The surface this nanobody covers on its target, a DUF3072 domain-containing protein from Rhodobacterales, is mostly helical. Aromatic and aliphatic side chains form a hydrophobic patch, bordered on one side by a basic helix end and a short loop, and on the other by a long helix rich in polar and acidic residues.

Target sequence: MQEEDPTDKILAFARHVGREGDAPETIARKRGWIDAAGRPTDEGHELLRSIEEQKAQDAVYRLDP

Starting nanobody: EVQLVESGGGLVQAGGSLRLSCAASGFTSGITEYGWYRQAPGKQRVVVASIIVAGRPEYSNSVKGRFTISRDNAKNTVYLQMNSLKPEDTAVYYCAKTEYRLRGGTWSSPIYWGQGTQVTVSS

The predicted pose of the binder on its target:
Amino acid sequence: MQEEDPTDKILAFARHVGREGDAPETIARKRGWIDAAGRPTDEGHELLRSIEEQKAQDAVYRLDP
Amino acid sequence: EVQLVESGGGLVQAGGSLRLSCAASGFTSGITEYGWYRQAPGKQRVVVASIIVAGRPEYSNSVKGRFTISRDNAKNTVYLQMNSLKPEDTAVYYCAKTEYRLRGGTWSSPIYWGQGTQVTVSS
């Protein structure tokens, strides 16, 4: 199973926090999480760490019935 | 519990400046967004500026170039520097904290509000 691309994780978060009508790439670029070429910036990598922490917490939460 | 306390509001002449502060306390376990909202008499509360962890701030068009949001992560405090104030900036300003949490594969985004601080800009 191939891991999800880091950029796709950032864009999924951007889609969740964005306003209706804005593309996730536009939101992420405006926030500075991706650069003009669509690659994660230093800020994007910091966000990615936070996203991974949430995913890890969620995995533990779901295993604790 | 999350608590937000705004300060720094007041009466200022047009063209003047104010700096609002919002001290946040309480446990948080999500990806944090801070925002400043304002509500003018008879109008809906609208976002003025916001910042999400490690990202660039975003501003409403009416305040771009005049207002600056910033945060001090060590102190859990967010600021709004308001320059070149106009009478139409008169409003109650609210600090808000949104925590983005992943639960059961789904993002949730609860919002916590401060009590608000009055800003009045006279001509």

Nothing here was measured in an experiment; the structures and the effects on binding are all computed predictions. Residues are numbered sequentially along each chain, not by an antibody scheme.

In the starting model, Ile31 of the binder's CDR1 lies against target Phe13, Leu47, Ser50, Ile51 and Gln54. Binder Glu33 and several CDR2 residues surround target Arg31, while CDR3 reaches from target Phe13 and His16 to Asp58.

The first variant combines p.Ile52Val, p.Gly55Arg and p.Trp107Leu. The predicted effect is strongly negative, and the starting design stays. Originally, binder Ile52 rests on target Val17, Arg31 and Trp33, and binder Trp107 on target Phe13, His16 and Gln54. The variant cannot be placed reliably on the target, so its contacts are unknown. Shrinking two hydrophobic side chains could be costly, as could adding an arginine near target Arg31.

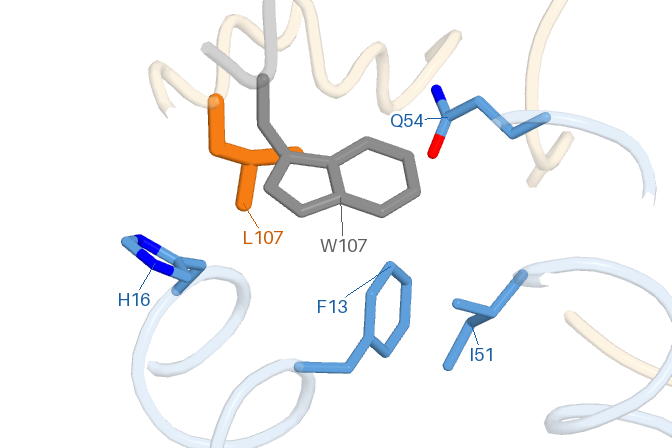
Binder p.Trp107Leu beside target Phe13, His16, Ile51 and Gln54, with the old side chain gray, the new one orange and target residues blue. These views use one predicted model apiece and draw its polar contacts as dashes; only those that persist from model to model count as bonds in the text.

With p.Ile52Phe alone, the nanobody is expected to be a stronger binder. The ring keeps the isoleucine's three partners and also reaches target Phe13, probably filling the hydrophobic patch more completely. Nearby, the backbone of binder Ala54 gains a hydrogen bond to target Trp33. This becomes the best design so far.

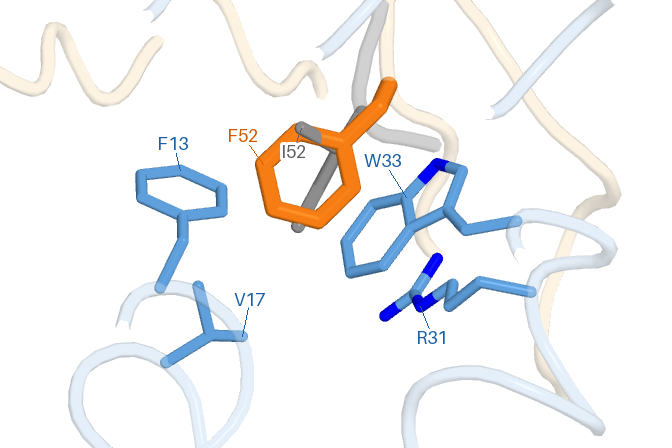
Binder p.Ile52Phe among target Phe13, Val17, Arg31 and Trp33.

Adding p.Ser29Tyr, p.Glu58Leu and p.Ser109Gln leaves predicted binding about the same, and none is kept. Binder Tyr29 only grazes the target, and Leu58 lies against target Lys30 and Arg31 as the glutamate does. Binder Gln109 gains a hydrogen bond to target His16, with no evident net benefit.

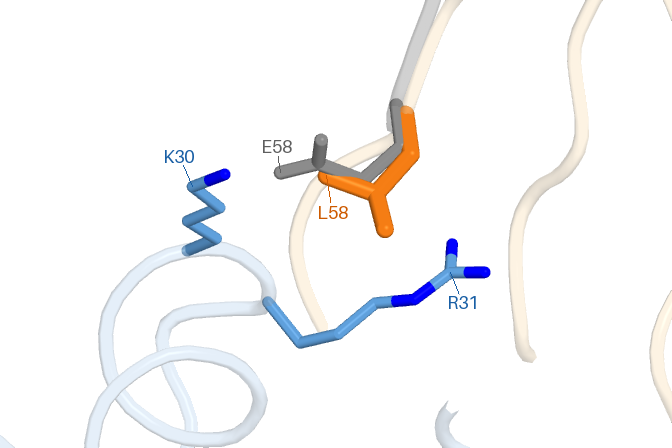
Binder p.Glu58Leu next to target Lys30 and Arg31.

Together, p.Glu33Tyr, p.Arg56Asn and p.Arg101Ser are predicted to weaken binding and are dropped. Binder position 33 gives up its salt bridge to target Arg31, a plausible cause, though not an isolated one. Binder Asn56 keeps hydrogen bonds to target Lys30 and Arg31 but loses the one to Arg29, while binder position 101 stays marginal.

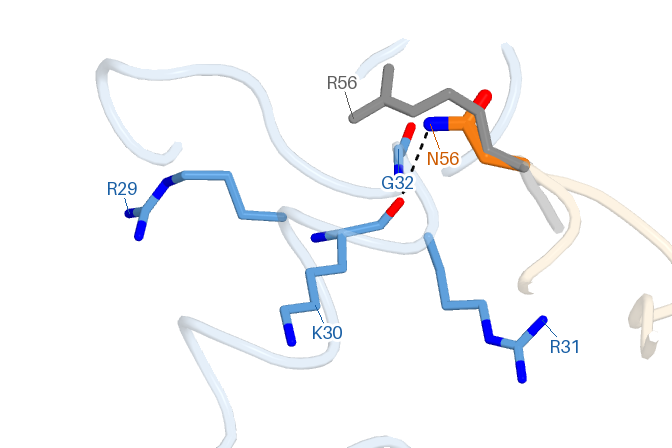
Binder p.Arg56Asn alongside target Arg29, Lys30, Arg31 and Gly32.

For the single replacement p.Gly55Gln, the predicted effect is negative, so glycine stays. Where glycine makes little contact, glutamine forms hydrogen bonds to target Trp33 and the Glu43 backbone. However, binder Ile31 loses target Leu47, binder Phe52 loses target Val17, and binder Ser50 loses its backbone bond to target Arg31. Making room for the side chain seems to disturb more useful contacts.

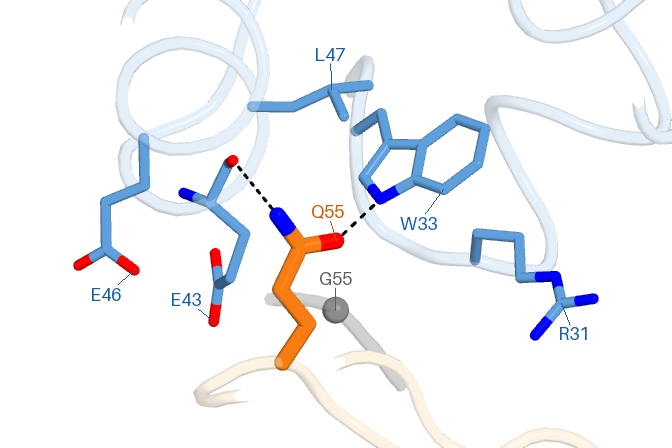
Binder p.Gly55Gln near target Arg31, Trp33, Glu43, Glu46 and Leu47.

A variant carrying p.Ser50Asp, p.Glu58Arg and p.Tyr100Gly is expected to be a much weaker binder and is set aside. Binder Asp50 trades hydrogen bonds for a salt bridge with target Arg31, but binder Arg58 brings a positive charge close to that same residue. Binder Gly100 has no ring to cover target Phe13, His16 and Val17, and Leu102 no longer rests on target Gln54 or Asp58. Repulsion and lost packing likely outweigh the new ion pair.

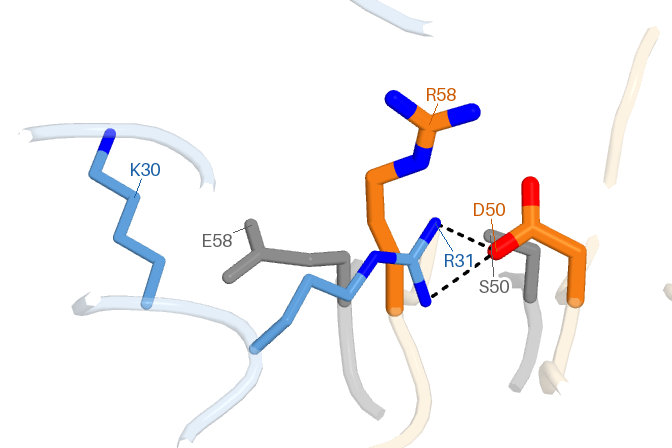
Binder p.Glu58Arg and p.Ser50Asp with target Lys30 and Arg31.

The replacement p.Glu58Asp has an essentially neutral predicted effect and is not adopted. The shorter acid forms a salt bridge with target Lys30 but stops leaning on Arg31, which may be an even exchange.

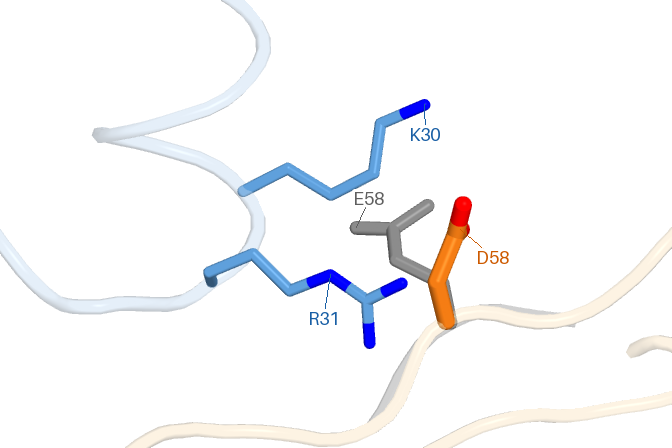
Binder p.Glu58Asp beside target Lys30 and Arg31.

With p.Ala54Phe, the nanobody is expected to bind about as well as the best design so far, and alanine stays. The ring extends contact from target Glu46 to Glu43 and Leu47, while binder Ile31 loses touch with target Gln54. An aromatic ring may gain little on this largely acidic edge.

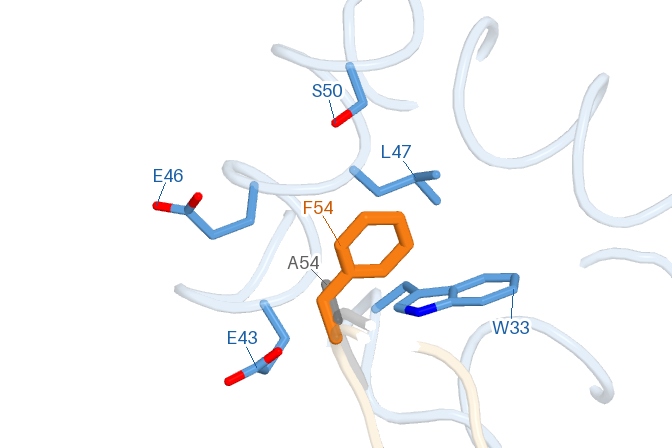
Binder p.Ala54Phe with target Trp33, Glu43, Glu46, Leu47 and Ser50.

Combining p.Ser50Gln, p.Leu102Asn and p.Gly105Glu is predicted to weaken binding greatly, and the variant is discarded. Binder Leu102 lies along target Gln54, Lys55 and Asp58, whereas asparagine scarcely reaches that helix. The backbone hydrogen bonds from binder positions 104 and 105 to target Asp58 both disappear, perhaps partly because the new glutamate repels it. Binder Gln50 keeps only a side-chain bond to target Arg31.

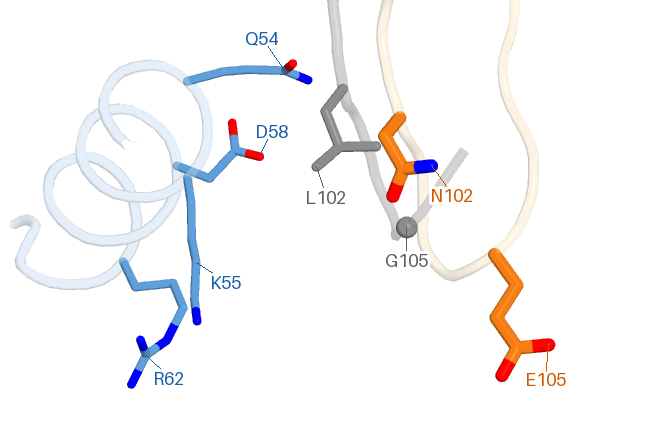
Binder p.Leu102Asn and p.Gly105Glu near target Gln54, Lys55, Asp58 and Arg62.

The set p.Ile31Val, p.Arg101Gln and p.Arg103Tyr makes little predicted difference and is not carried forward. Binder Val31 retains target Phe13, Ser50 and Ile51 while giving up Leu47 and Gln54, which suggests that the retained contacts suffice here. Binder Tyr103 meets target Tyr61 as the arginine does, and binder Gln101 remains peripheral.

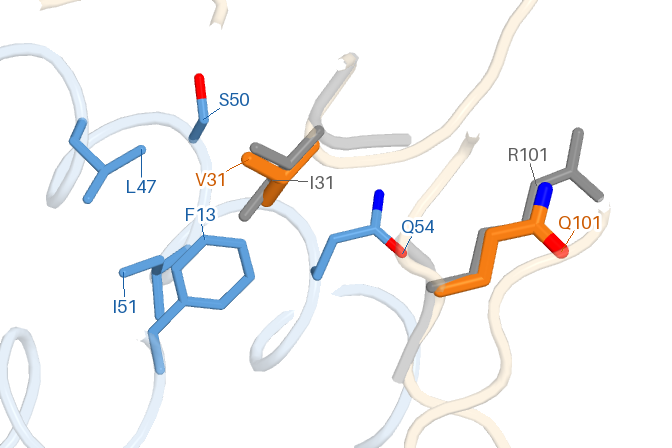
Binder p.Ile31Val and p.Arg101Gln with target Phe13, Leu47, Ser50, Ile51 and Gln54.

For p.Ala54Gly, p.Arg56Asn and p.Gly105Ser, the predicted effect is about neutral, so the best design so far stands. Binder positions 54 and 56 preserve their backbone bonds to target Trp33 and Arg31 respectively, though binder Ser105 loses the bond to target Asp58. Since Asn56 is tolerated here, p.Glu33Tyr becomes a likelier cause of the decline in the earlier variant containing both.

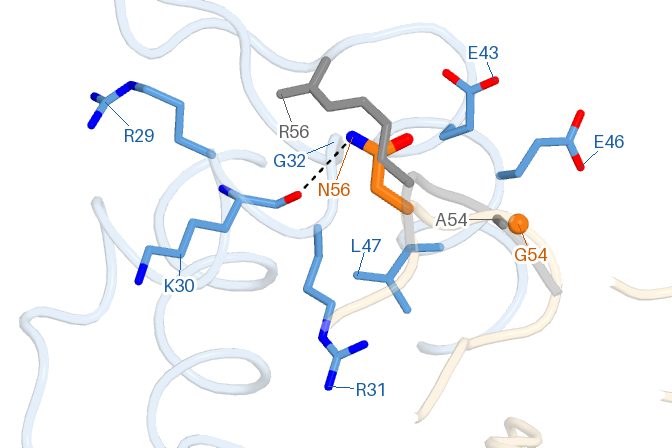
Binder p.Arg56Asn and p.Ala54Gly near target Arg29 through Gly32, Glu43, Glu46 and Leu47.

On its own, p.Gly104Ala is predicted neither to strengthen nor to weaken binding appreciably, and it is not kept. The backbone bond to target Asp58 survives, and the methyl group finds no new partner.

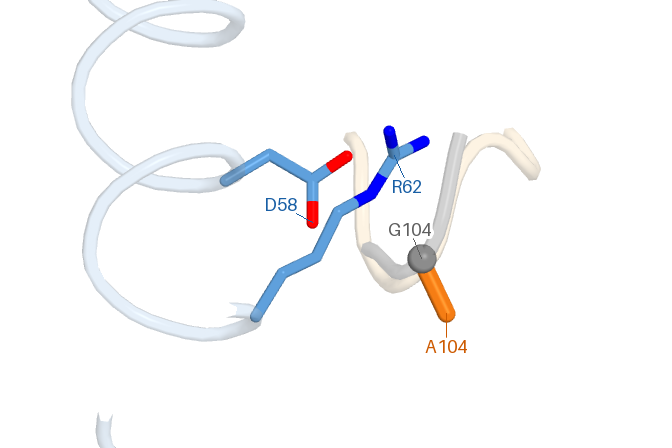
Binder p.Gly104Ala beside target Asp58 and Arg62.

Introducing p.Tyr100His, p.Gly104Trp and p.Ser109Gln is predicted to strengthen binding, and all three enter the best design so far. Binder Trp104 keeps the backbone bond to target Asp58 and adds contact with Tyr61 and Arg62, both suitable partners for an indole ring. Binder His100 stays against target Phe13 and His16, losing Val17 but hydrogen bonding to His16, which binder Gln109 now also touches. The gain comes although binder Glu33 loses its salt bridge. Tryptophan is an appealing explanation, but its share cannot be separated.

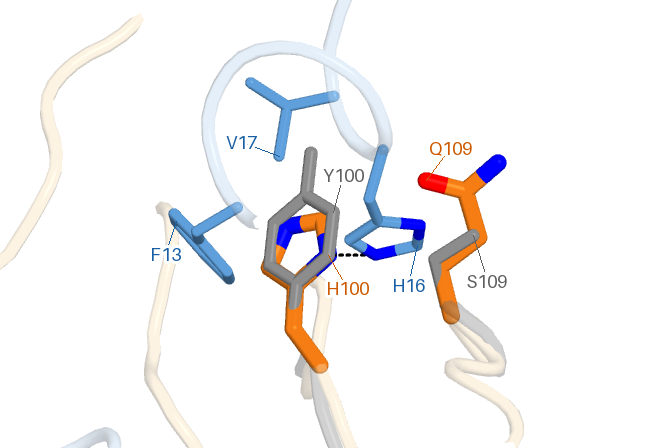
Binder p.Tyr100His and p.Ser109Gln with target Phe13, His16 and Val17.

When p.Ser29Tyr, p.Glu58Leu and p.Ser108Thr are added, the predicted effect is negative, and the variant is dropped. Binder Ser29 hydrogen bonds to target Gln57, whereas tyrosine lies across Gln57 and Asp58 and bonds to the latter. Other contacts form along this helix, but binder Leu102 loses its packing against target Gln54, Lys55 and Asp58, as if displaced. Contacts at binder positions 58 and 108 change little.

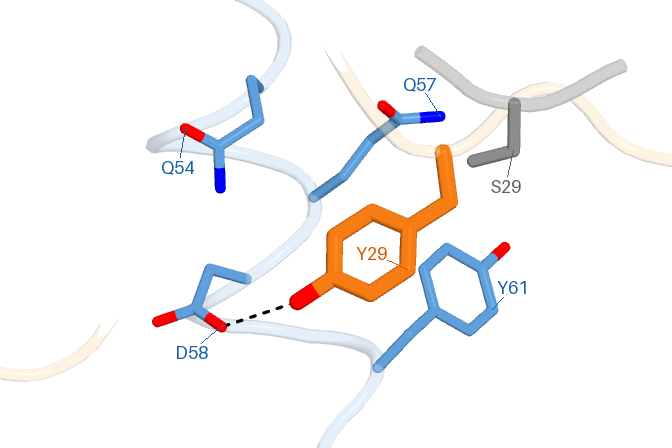
Binder p.Ser29Tyr near target Gln54, Gln57, Asp58 and Tyr61.

The variant with p.Glu58Leu, p.Ser108Thr and p.Pro110Ser is expected to be a stronger binder and becomes the best design so far. Direct contacts do not explain this: binder Leu58 has the glutamate's partners, and Thr108 and Ser110 make little or no contact. Elsewhere, binder Glu33 regains its salt bridge to target Arg31, Trp104 reaches target Pro65 and Trp107 reaches target Ile51, while Gln109 leaves target His16. Removing the proline may let CDR3 settle differently, though no variant tests that alone.

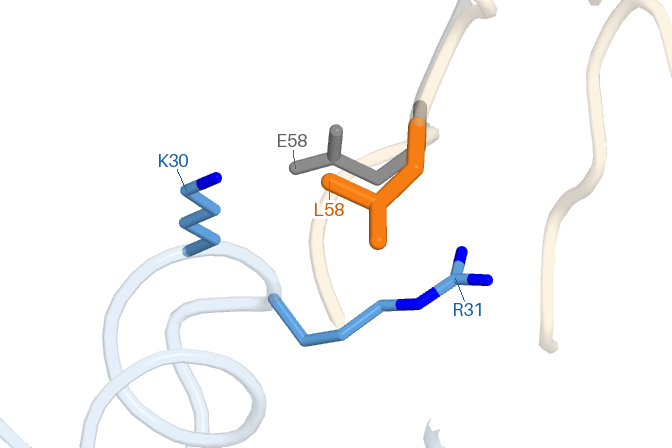
Binder p.Glu58Leu alongside target Lys30 and Arg31.

Applied together, p.Ser50Arg, p.Phe52Ile and p.Gly105Glu have a large negative predicted effect and are not kept. Binder Arg50 faces target Arg31 with a like charge in place of hydrogen bonds, and binder Ile52 loses target Val17 and Arg31. Binder Glu105 lacks the glycine's bond to target Asp58, and both Ile31 and Leu102 of the binder lose packing against target Gln54. Both sides of the site probably contribute.

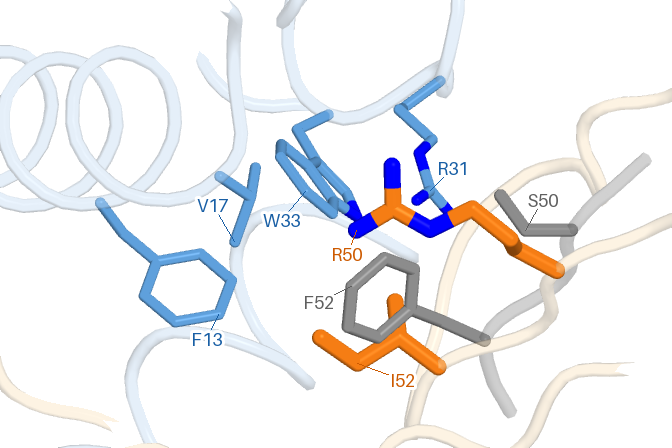
Binder p.Phe52Ile and p.Ser50Arg among target Phe13, Val17, Arg31 and Trp33.

The best design overall carries p.Ile52Phe, p.Glu58Leu, p.Tyr100His, p.Gly104Trp, p.Ser108Thr, p.Ser109Gln and p.Pro110Ser. It is expected to be a much stronger binder than the starting nanobody, and its interface is modelled with confidence.

Final sequence: EVQLVESGGGLVQAGGSLRLSCAASGFTSGITEYGWYRQAPGKQRVVVASIFVAGRPLYSNSVKGRFTISRDNAKNTVYLQMNSLKPEDTAVYYCAKTEHRLRWGTWTQSIYWGQGTQVTVSS

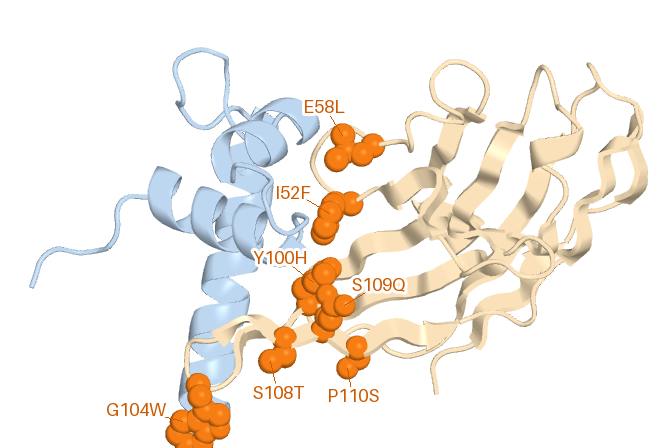
The whole final complex, with the target pale blue, the binder pale orange and side chains that differ from the start as orange spheres.

The predictions favor a binder that covers the patch around target Phe13 with an aliphatic side chain at position 31, phenylalanine at 52 and rings at 100 and 107. Of these, only Phe52 is supported by a single replacement. Around target Arg31, they favor a small hydrogen-bonding residue at binder position 50, probably an acid at 33, and backbone bonds from 56, while 58 accepts leucine or an acid. Along the target helix from Gln54 to Arg62, they favor binder Leu102, a large aromatic at 104 and a small residue at 105.

The choices to avoid are glutamine at binder position 55 and, judging from combined replacements, positive charge near target Arg31, glutamate at binder position 105 and loss of the rings at 100 or 107. Every variant modelled with binder position 102 no longer packed against target Gln54 is predicted to bind more weakly, even when it gains hydrogen bonds or salt bridges elsewhere.